Researcher: A phenylalanine, the only one in the site, sits on a loop near two helices of our target, a hydrogenase maturation protease from Hyphomicrobiales. The binder is a helical minibinder of 93 residues.

Target sequence: MAGSPLYVGIGNSFRSDDGVGPWIAGELGARGRDTKVHAGDGTGLIDLFQERGSIVLIDATQSGVEPGTLVTFDAIADRLPAEFFRYSTHRFALAEAVEIARHLGLLPKELMVYGIEGAIFEPGTSLSAPVRAAAEGLVDRLARQMQPQGAV

Starting design: GYEDFTVEELEAHVEELKRYLRFAKRFPNNPEVMLWLLIQVAESYYFDEPEDVREKVKELAKQFPIDHEMLVDLIKETIEIVEEILEEKKAEQ

Computed backbone of the complex, before any changes:
């Protein structure tokens, strides 16, 4: 019913596993999906929510579970756990930006959030092995979802 | 501090602060939005501090209610500071 989603990779590609969102966005983009990379600042995210009726956010989490663990949130239906998304000060804005947008009636019609638990956040351009494996699995999963055009 | 930012990072931050300013003016009587914006500005200004700036701002806001005019002035002053640093860095290049 809603048009194809905008896939938004949140994070920093130069901070190891914090680059998982941008990495997945790049892979989905190579497979023909509509994608953006975003630093995660709160007012920029709320502006982004106004661009499309269906948005998928992809970010690293740091909640203490096993690295590579995939968590999924329907951010329309439920509040995001802010402490999962607090790797850097700018990235704390994600959960709060969603709640501010909800408070103001500015959420898109559909907002899904995928989190992949990171292991390594120090400077670096490579994803750790468990995070890379999880990211590849998520790319495959999201790429298999129905595309509005070319669906046969 | 901002002195450690590249020209490109400072330019992006000026645009971010301008978005904060427009957002503050759009919702001038919303305490939740004002607190949130104050936190965003404080975190961007003190991003290299070891302390939890976010929690300190929340605690101070309980004692000293946020005034819309004060928030707008703080954002404007921050823009001026970042723009001065940006111009100084451009002159060094």
């Amino acid at each position: 019913m809603a048009g194809s989603p905008l896939y938004v990779g949140i994070g920093n590609s130069f901070r190891s596993d914090d680059g998982v969102g941008p990495w997945i966005a790049g892979e989905l983009g190579a497979r023909g999906r509509d994608t953006k990379v975003h630093a995660g600042d709160g007012t920029g995210l709320i502006d982004l929510f106004q661009e499309r009726g269906s948005i998928v956010l992809i970010d690293a989490t740091q909640s203490g579970v096993e690295p590579g663990t995939l968590v999924t949130f329907d951010a329309i239906a439920d509040r995001l756990p802010a402490e999962f998304f607090r790797y850097s000060t700018h990235r704390f804005a994600l959960a709060e930006a969603v709640e501010i947008a909800r408070h103001l009636g500015l959420l898109p019609k559909e907002l899904m959030v995928y989190g992949i638990e990171g292991a390594i956040f120090e400077p670096g351009t490579s994803l750790s092995a468990p995070v890379r494996a999880a990211a590849e699995g998520l790319v495959d999963r999201l790429a298999r979802q129905m595309q509005p055009q070319g669906a046969v | 501090g901002y002195e450690d930012f590249t020209v490109e990072e400072l330019e992006a931050h000026v645009e971010e602060l301008k978005r904060y300013l427009r957002f503050a003016k759009r919702f001038p009587n919303n305490p939740e939005v004002m607190l949130w914006l104050l936190i965003q500005v404080a975190e961007s200004y003190y991003f290299d501090e070891p302390e939890d700036v976010r929690e300190k701002v929340k605690e101070l806001a309980k004692q000293f209610p946020i005034d819309h005019e004060m928030l707008v002035d703080l954002i404007k002053e921050t823009i001026e500071i970042v723009e001065e640093i940006l111009e100084e860095k451009k002159a060094e290049q």

Modeller: All the structures and binding effects here are computed, and would take experiments to confirm.

Researcher: Glu32, in the binder's second helix, rests against target Ile100. Can I order E32I without worrying about losing binding?

Modeller: No, predicted binding drops sharply. The variant has no reliable placement on the target, so there are no contacts to explain why.

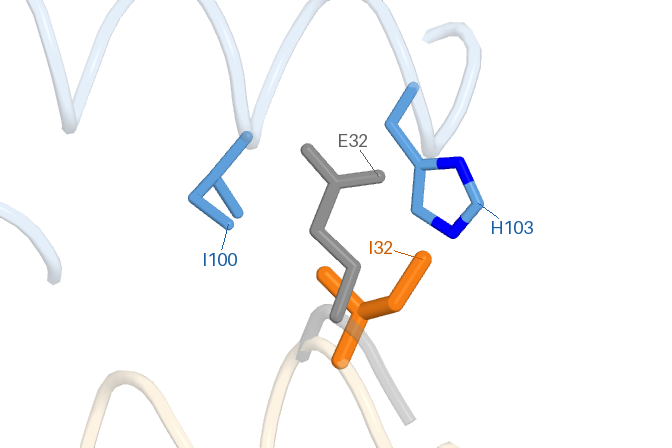
E32I near target Ile100 and His103, with the old side chain gray, the new one orange and target residues blue. The close-ups each come from a single predicted structure, whose polar contacts are dashed; the discussion ignores those that don't recur across predictions.

Researcher: Binder Phe23, in the first helix, lies against target Thr43, Ile46 and Leu104. What does F23I do to engagement?

Modeller: Probably much weaker engagement, with no dependable binding geometry. A shorter, branched side chain may fail to cover this largely nonpolar patch as the ring does.

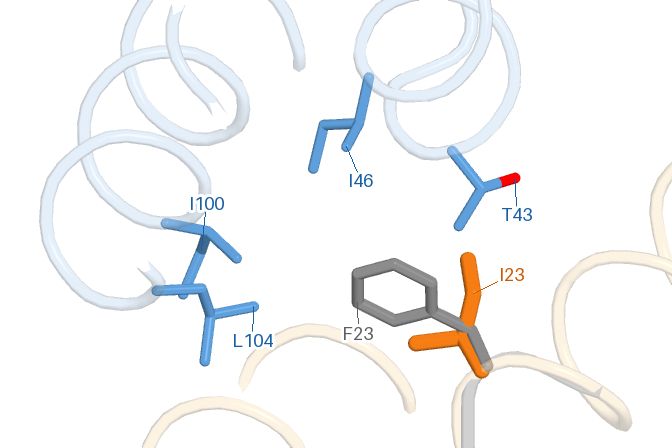
F23I, with the variant laid onto the earlier pose, near target Thr43, Ile46, Ile100 and Leu104.

Researcher: Binder loop residue Asn30 hydrogen-bonds to target His103, while Ala91, in the binder's fourth helix, has no steady contact. Does N30D/A91E enhance binding?

Modeller: Yes, it is predicted to, and becomes the best design so far. Asp30 keeps the hydrogen bond and also nestles against His103, although Phe23 loses target Leu104. Glu91 stays out of contact. A carboxylate may suit the histidine better, but the paired substitutions share the credit.

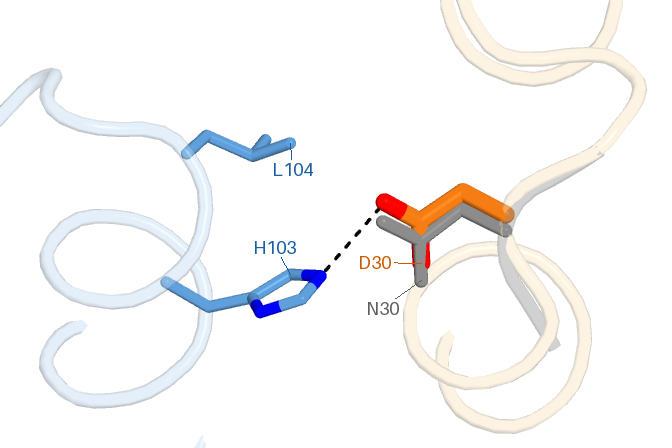
N30D beside target His103 and Leu104.

Researcher: In that design, Arg19 of the binder's first helix forms a salt bridge with target Asp41 and touches Gly44. Does R19V help, hurt or neither?

Modeller: It hurts predicted binding badly, leaving the binder's position uncertain. Valine has neither the reach nor the charge to pair with Asp41, which is the likely cause.

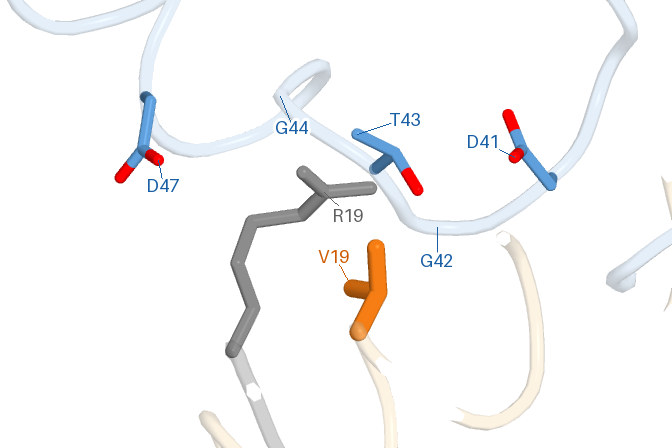
R19V near target Asp41, Gly42, Thr43, Gly44 and Asp47.

Researcher: Binder Glu32 now touches target Ile100 and His103, and hydrogen-bonds to the latter. Verdict on E32I in this background?

Modeller: Beneficial in the prediction, so it joins N30D/A91E in the best design so far. Ile32 leans on His103 alone, while binder Glu16 and Trp36 lose their packing with target Asp41 and Ala97, respectively. Perhaps Asp30 now satisfies the histidine and makes a second acid unnecessary. The same substitution fared badly in the starting design, so context matters.

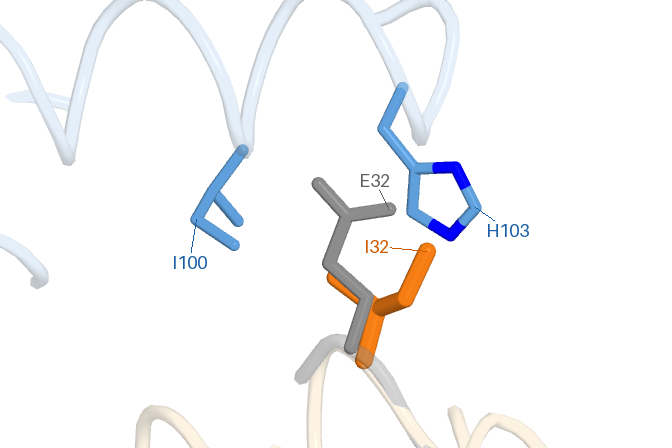
E32I beside target Ile100 and His103.

Researcher: Phe64, on a binder loop, has no steady target contact. Is F64N favourable?

Modeller: Neither favourable nor harmful, as modelled, and it is not kept. Asn64 makes no steady contact either, which fits a position away from the interface.

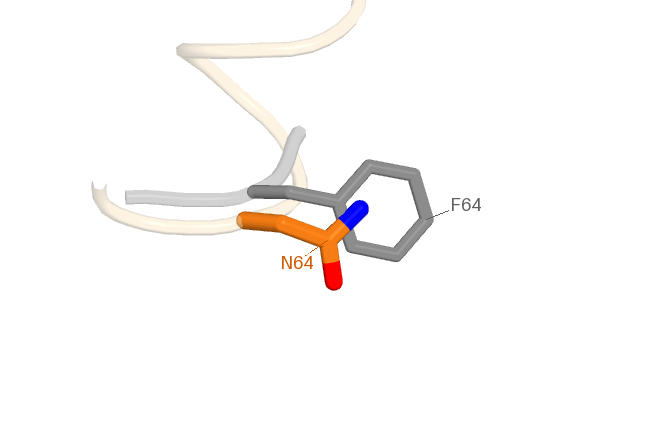
F64N, with no target residue close enough to be drawn.

Researcher: Binder Phe23 currently sits against target Thr43 and Ile46. Can I order F23H without losing binding?

Modeller: No, binding is expected to fall steeply. His23 keeps both contacts and hydrogen-bonds to target Asp47, and binder Arg26 and Trp36 gain hydrogen bonds to target Gln50 and Glu96, respectively. Those gains apparently cannot offset putting a smaller, polar ring on a nonpolar patch.

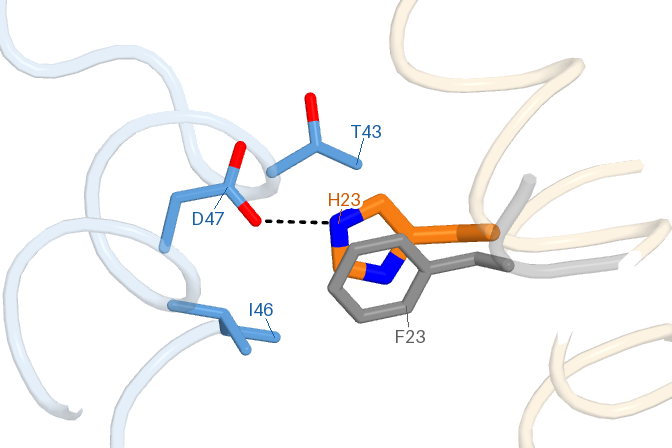
F23H near target Thr43, Ile46 and Asp47.

Researcher: In the binder's second helix, Trp36 covers target Gly42, Thr43, Ile46 and Ile100, while Ala42 has no steady contact. What is the consequence of W36K/A42L?

Modeller: Probably far weaker engagement. Lys36 touches target Phe92 and Ile100 and forms a salt bridge with Glu96, and Leu42 stays out of contact. The binder shifts, with Arg19 leaving target Thr43 and Arg26 pairing with target Asp47. Losing the broad indole between the target's helices is the likelier cause, though it is not isolated.

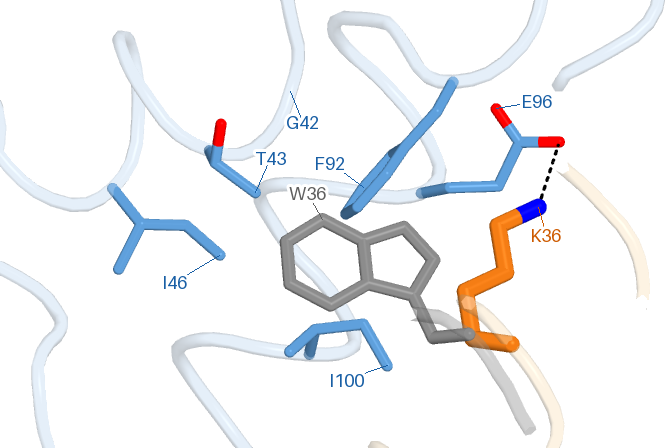
W36K among target Gly42, Thr43, Ile46, Phe92, Glu96 and Ile100.

Researcher: Tyr20, in the binder's first helix, contacts target Thr43, and Arg54, in its third, forms a salt bridge with target Glu96. Does Y20M/R54Y enhance binding?

Modeller: No, predicted binding is about the same, and neither substitution is kept. Met20 only grazes Thr43, and Tyr54 has no steady partner. Binder Trp36 regains target Ala97, while Arg19 loses a hydrogen bond to Thr43. The salt bridge may be dispensable here, or the substitutions may offset each other.

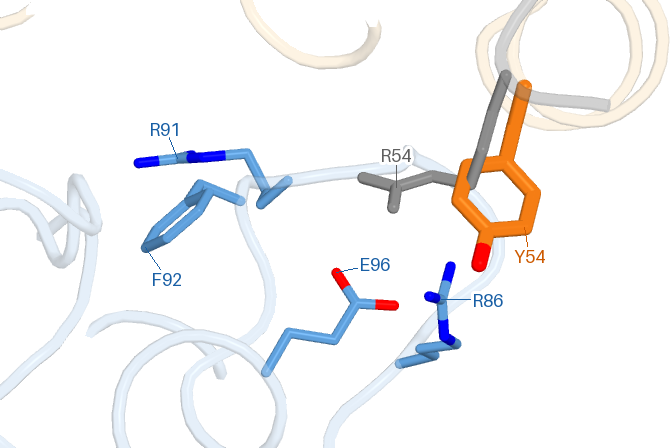
R54Y near target Arg86, Arg91, Phe92 and Glu96.

Researcher: Arg26, in the binder's first helix, just brushes target Leu106. How would you rate R26M?

Modeller: Neutral in the prediction, so Arg26 stays. Met26 has no steady contact, and the original one was probably too slight to matter.

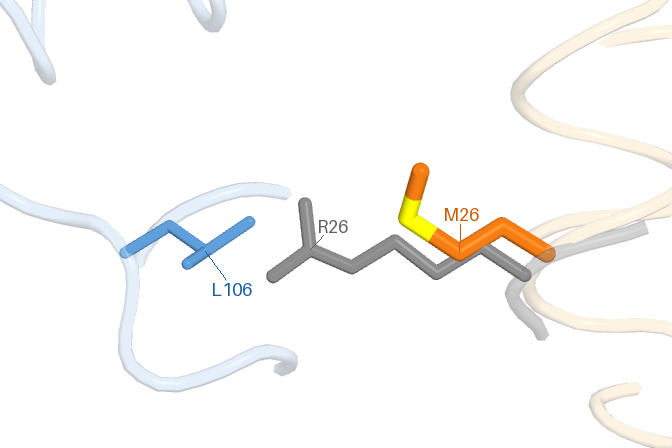
R26M near target Leu106.

Researcher: Glu16, in the binder's first helix, is near the like charge of target Asp41, and Phe23 still rests on target Thr43 and Ile46. Verdict on E16I/F23L?

Modeller: Strongly detrimental to modelled binding. Ile16 meets Asp41 without the repulsion, but Leu23 only skims Thr43, Ile46 and Leu104, and binder Arg19 loses its hydrogen bond to Thr43. Given the other substitutions at 23, I suspect the missing phenyl ring. The effect of Ile16 alone is unknown.

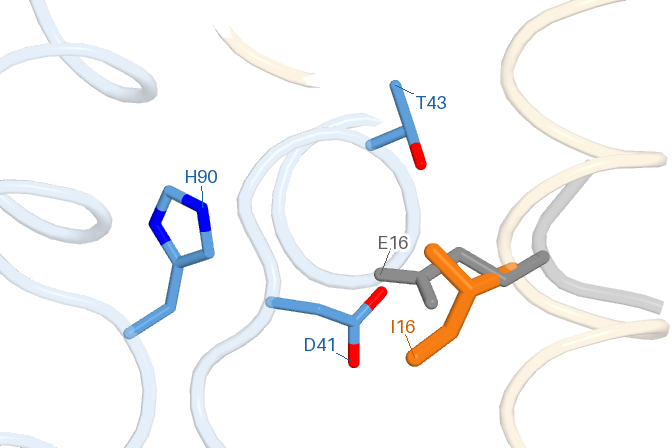
E16I near target Asp41, Thr43 and His90.

Researcher: Binder loop residue Phe27 lies on target Leu104, and Trp36 spans target Gly42, Thr43, Ile46 and Ile100. Is F27Y/W36K favourable?

Modeller: No, it is predicted to be very unfavourable. Tyr27 keeps Leu104, while Lys36 turns to target Phe92 and Glu96, forming a salt bridge with the latter. Again the binder shifts and Arg19 leaves Thr43. Both Lys36 variants behave this way, suggesting that the tryptophan seats the binder.

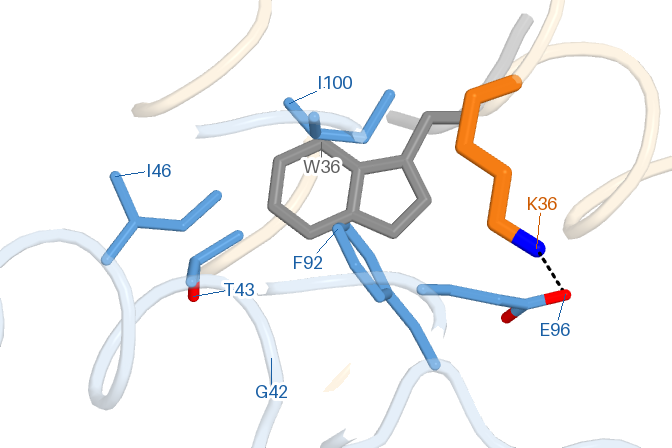
W36K near target Gly42, Thr43, Ile46, Phe92, Glu96 and Ile100.

Researcher: Binder Tyr20 rests against target Thr43. Can I order Y20Q without losing binding?

Modeller: Yes, predicted binding improves, and this becomes the best design so far. Gln20 hardly reaches Thr43, and binder Arg19 loses its hydrogen bond there. However, binder Glu16 settles against target Asp41, and binder Glu51 gains a salt bridge with target Arg86. The benefit may be indirect, with a slimmer side chain letting the binder settle differently.

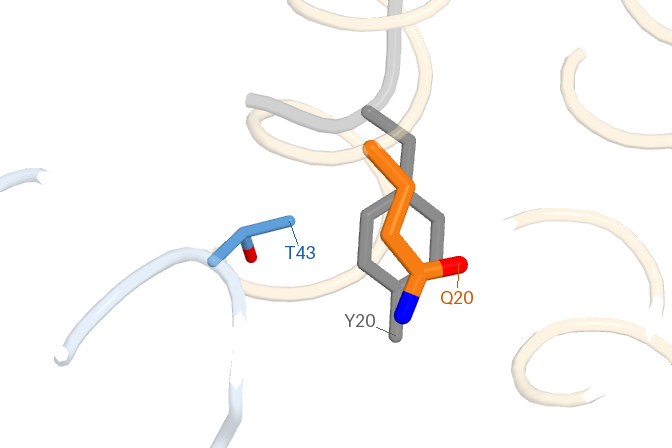
Y20Q beside target Thr43.

Researcher: Binder Arg54 now hydrogen-bonds to the backbone of target Arg91, lies against Phe92 and pairs with Glu96. Binder Phe23 remains on target Thr43 and Ile46. What do you predict for F23L/R54M?

Modeller: Probably much weaker engagement. Leu23 makes only glancing contact with Thr43 and Ile46, Met54 has no steady partner, and the bridge from binder Glu51 to target Arg86 disappears. Either substitution could be responsible, since both give up contacts.

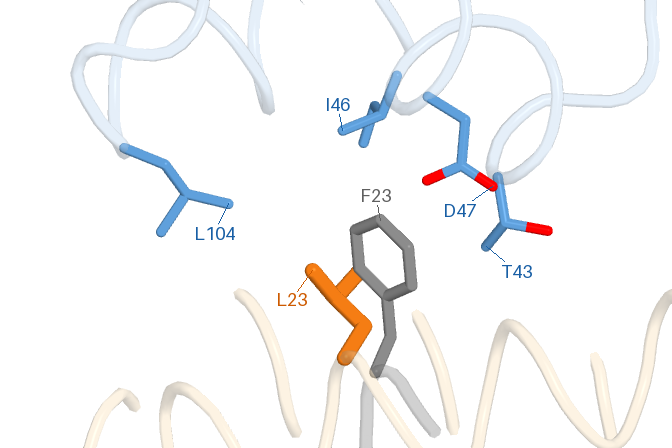
F23L near target Thr43, Ile46, Asp47 and Leu104.

Researcher: Binder Gln20 grazes target Thr43, and Arg54 engages target Arg91, Phe92 and Glu96. Does Q20R/R54Y enhance binding?

Modeller: No, it greatly reduces predicted binding. Arg20 also only grazes Thr43, and Tyr54 holds no steady contact. Binder Trp36 picks up target Ala97, but Arg19 comes off Thr43 and Glu51 loses target Arg86. Tyr54 was tolerated alongside Met20, so either Arg54 matters more now that it has more partners, or Arg20 is itself harmful.

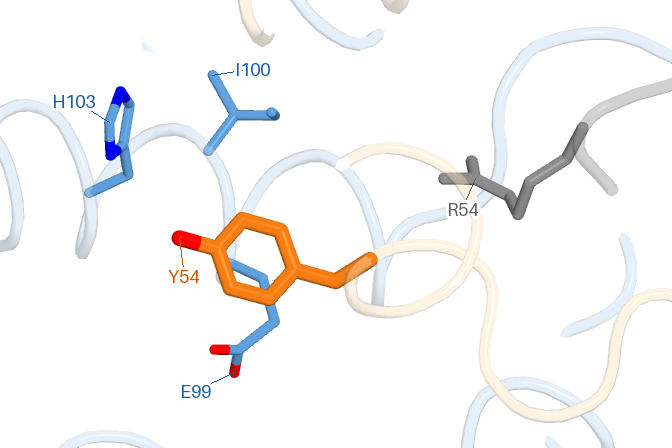
R54Y, with the old binder laid onto the new pose, near target Glu99, Ile100 and His103.

Researcher: Which design comes out best overall?

Modeller: The one carrying Y20Q/N30D/E32I/A91E. It is predicted to bind far better than the start, and its interface is modelled with confidence.

Final design: GYEDFTVEELEAHVEELKRQLRFAKRFPNDPIVMLWLLIQVAESYYFDEPEDVREKVKELAKQFPIDHEMLVDLIKETIEIVEEILEEKKEEQ

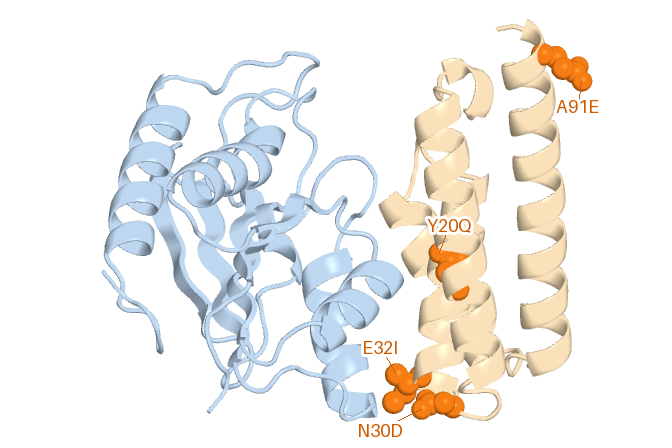
The final complex, with the target pale blue, the binder pale orange and side chains that differ from the start as orange spheres.

Researcher: So what does this target want from a binder?

Modeller: The predictions favour large aromatic side chains at the centre: binder Phe23 on target Thr43 and Ile46, and Trp36 across Gly42, Thr43, Ile46 and Ile100. Binder Phe27 and Val33 add nonpolar cover for target Leu104. At target His103, they favour Asp30 with Ile32, the isoleucine helping only once N30D/A91E is present.

Around that centre, they favour complementary charges. Binder Arg19 pairs with target Asp41, Arg22 with Asp47, Glu51 with Arg86, and Arg54 with Glu96, though Arg22 and Glu51 are never varied and the case for Arg54 depends on context. Glutamine is preferred to tyrosine at binder position 20, while the substitutions at 26 and 64 make little difference.

They argue against isoleucine, leucine or histidine at 23, lysine at 36 and valine at 19. In these models, new hydrogen bonds and salt bridges do not make up for losing the central aromatic side chains.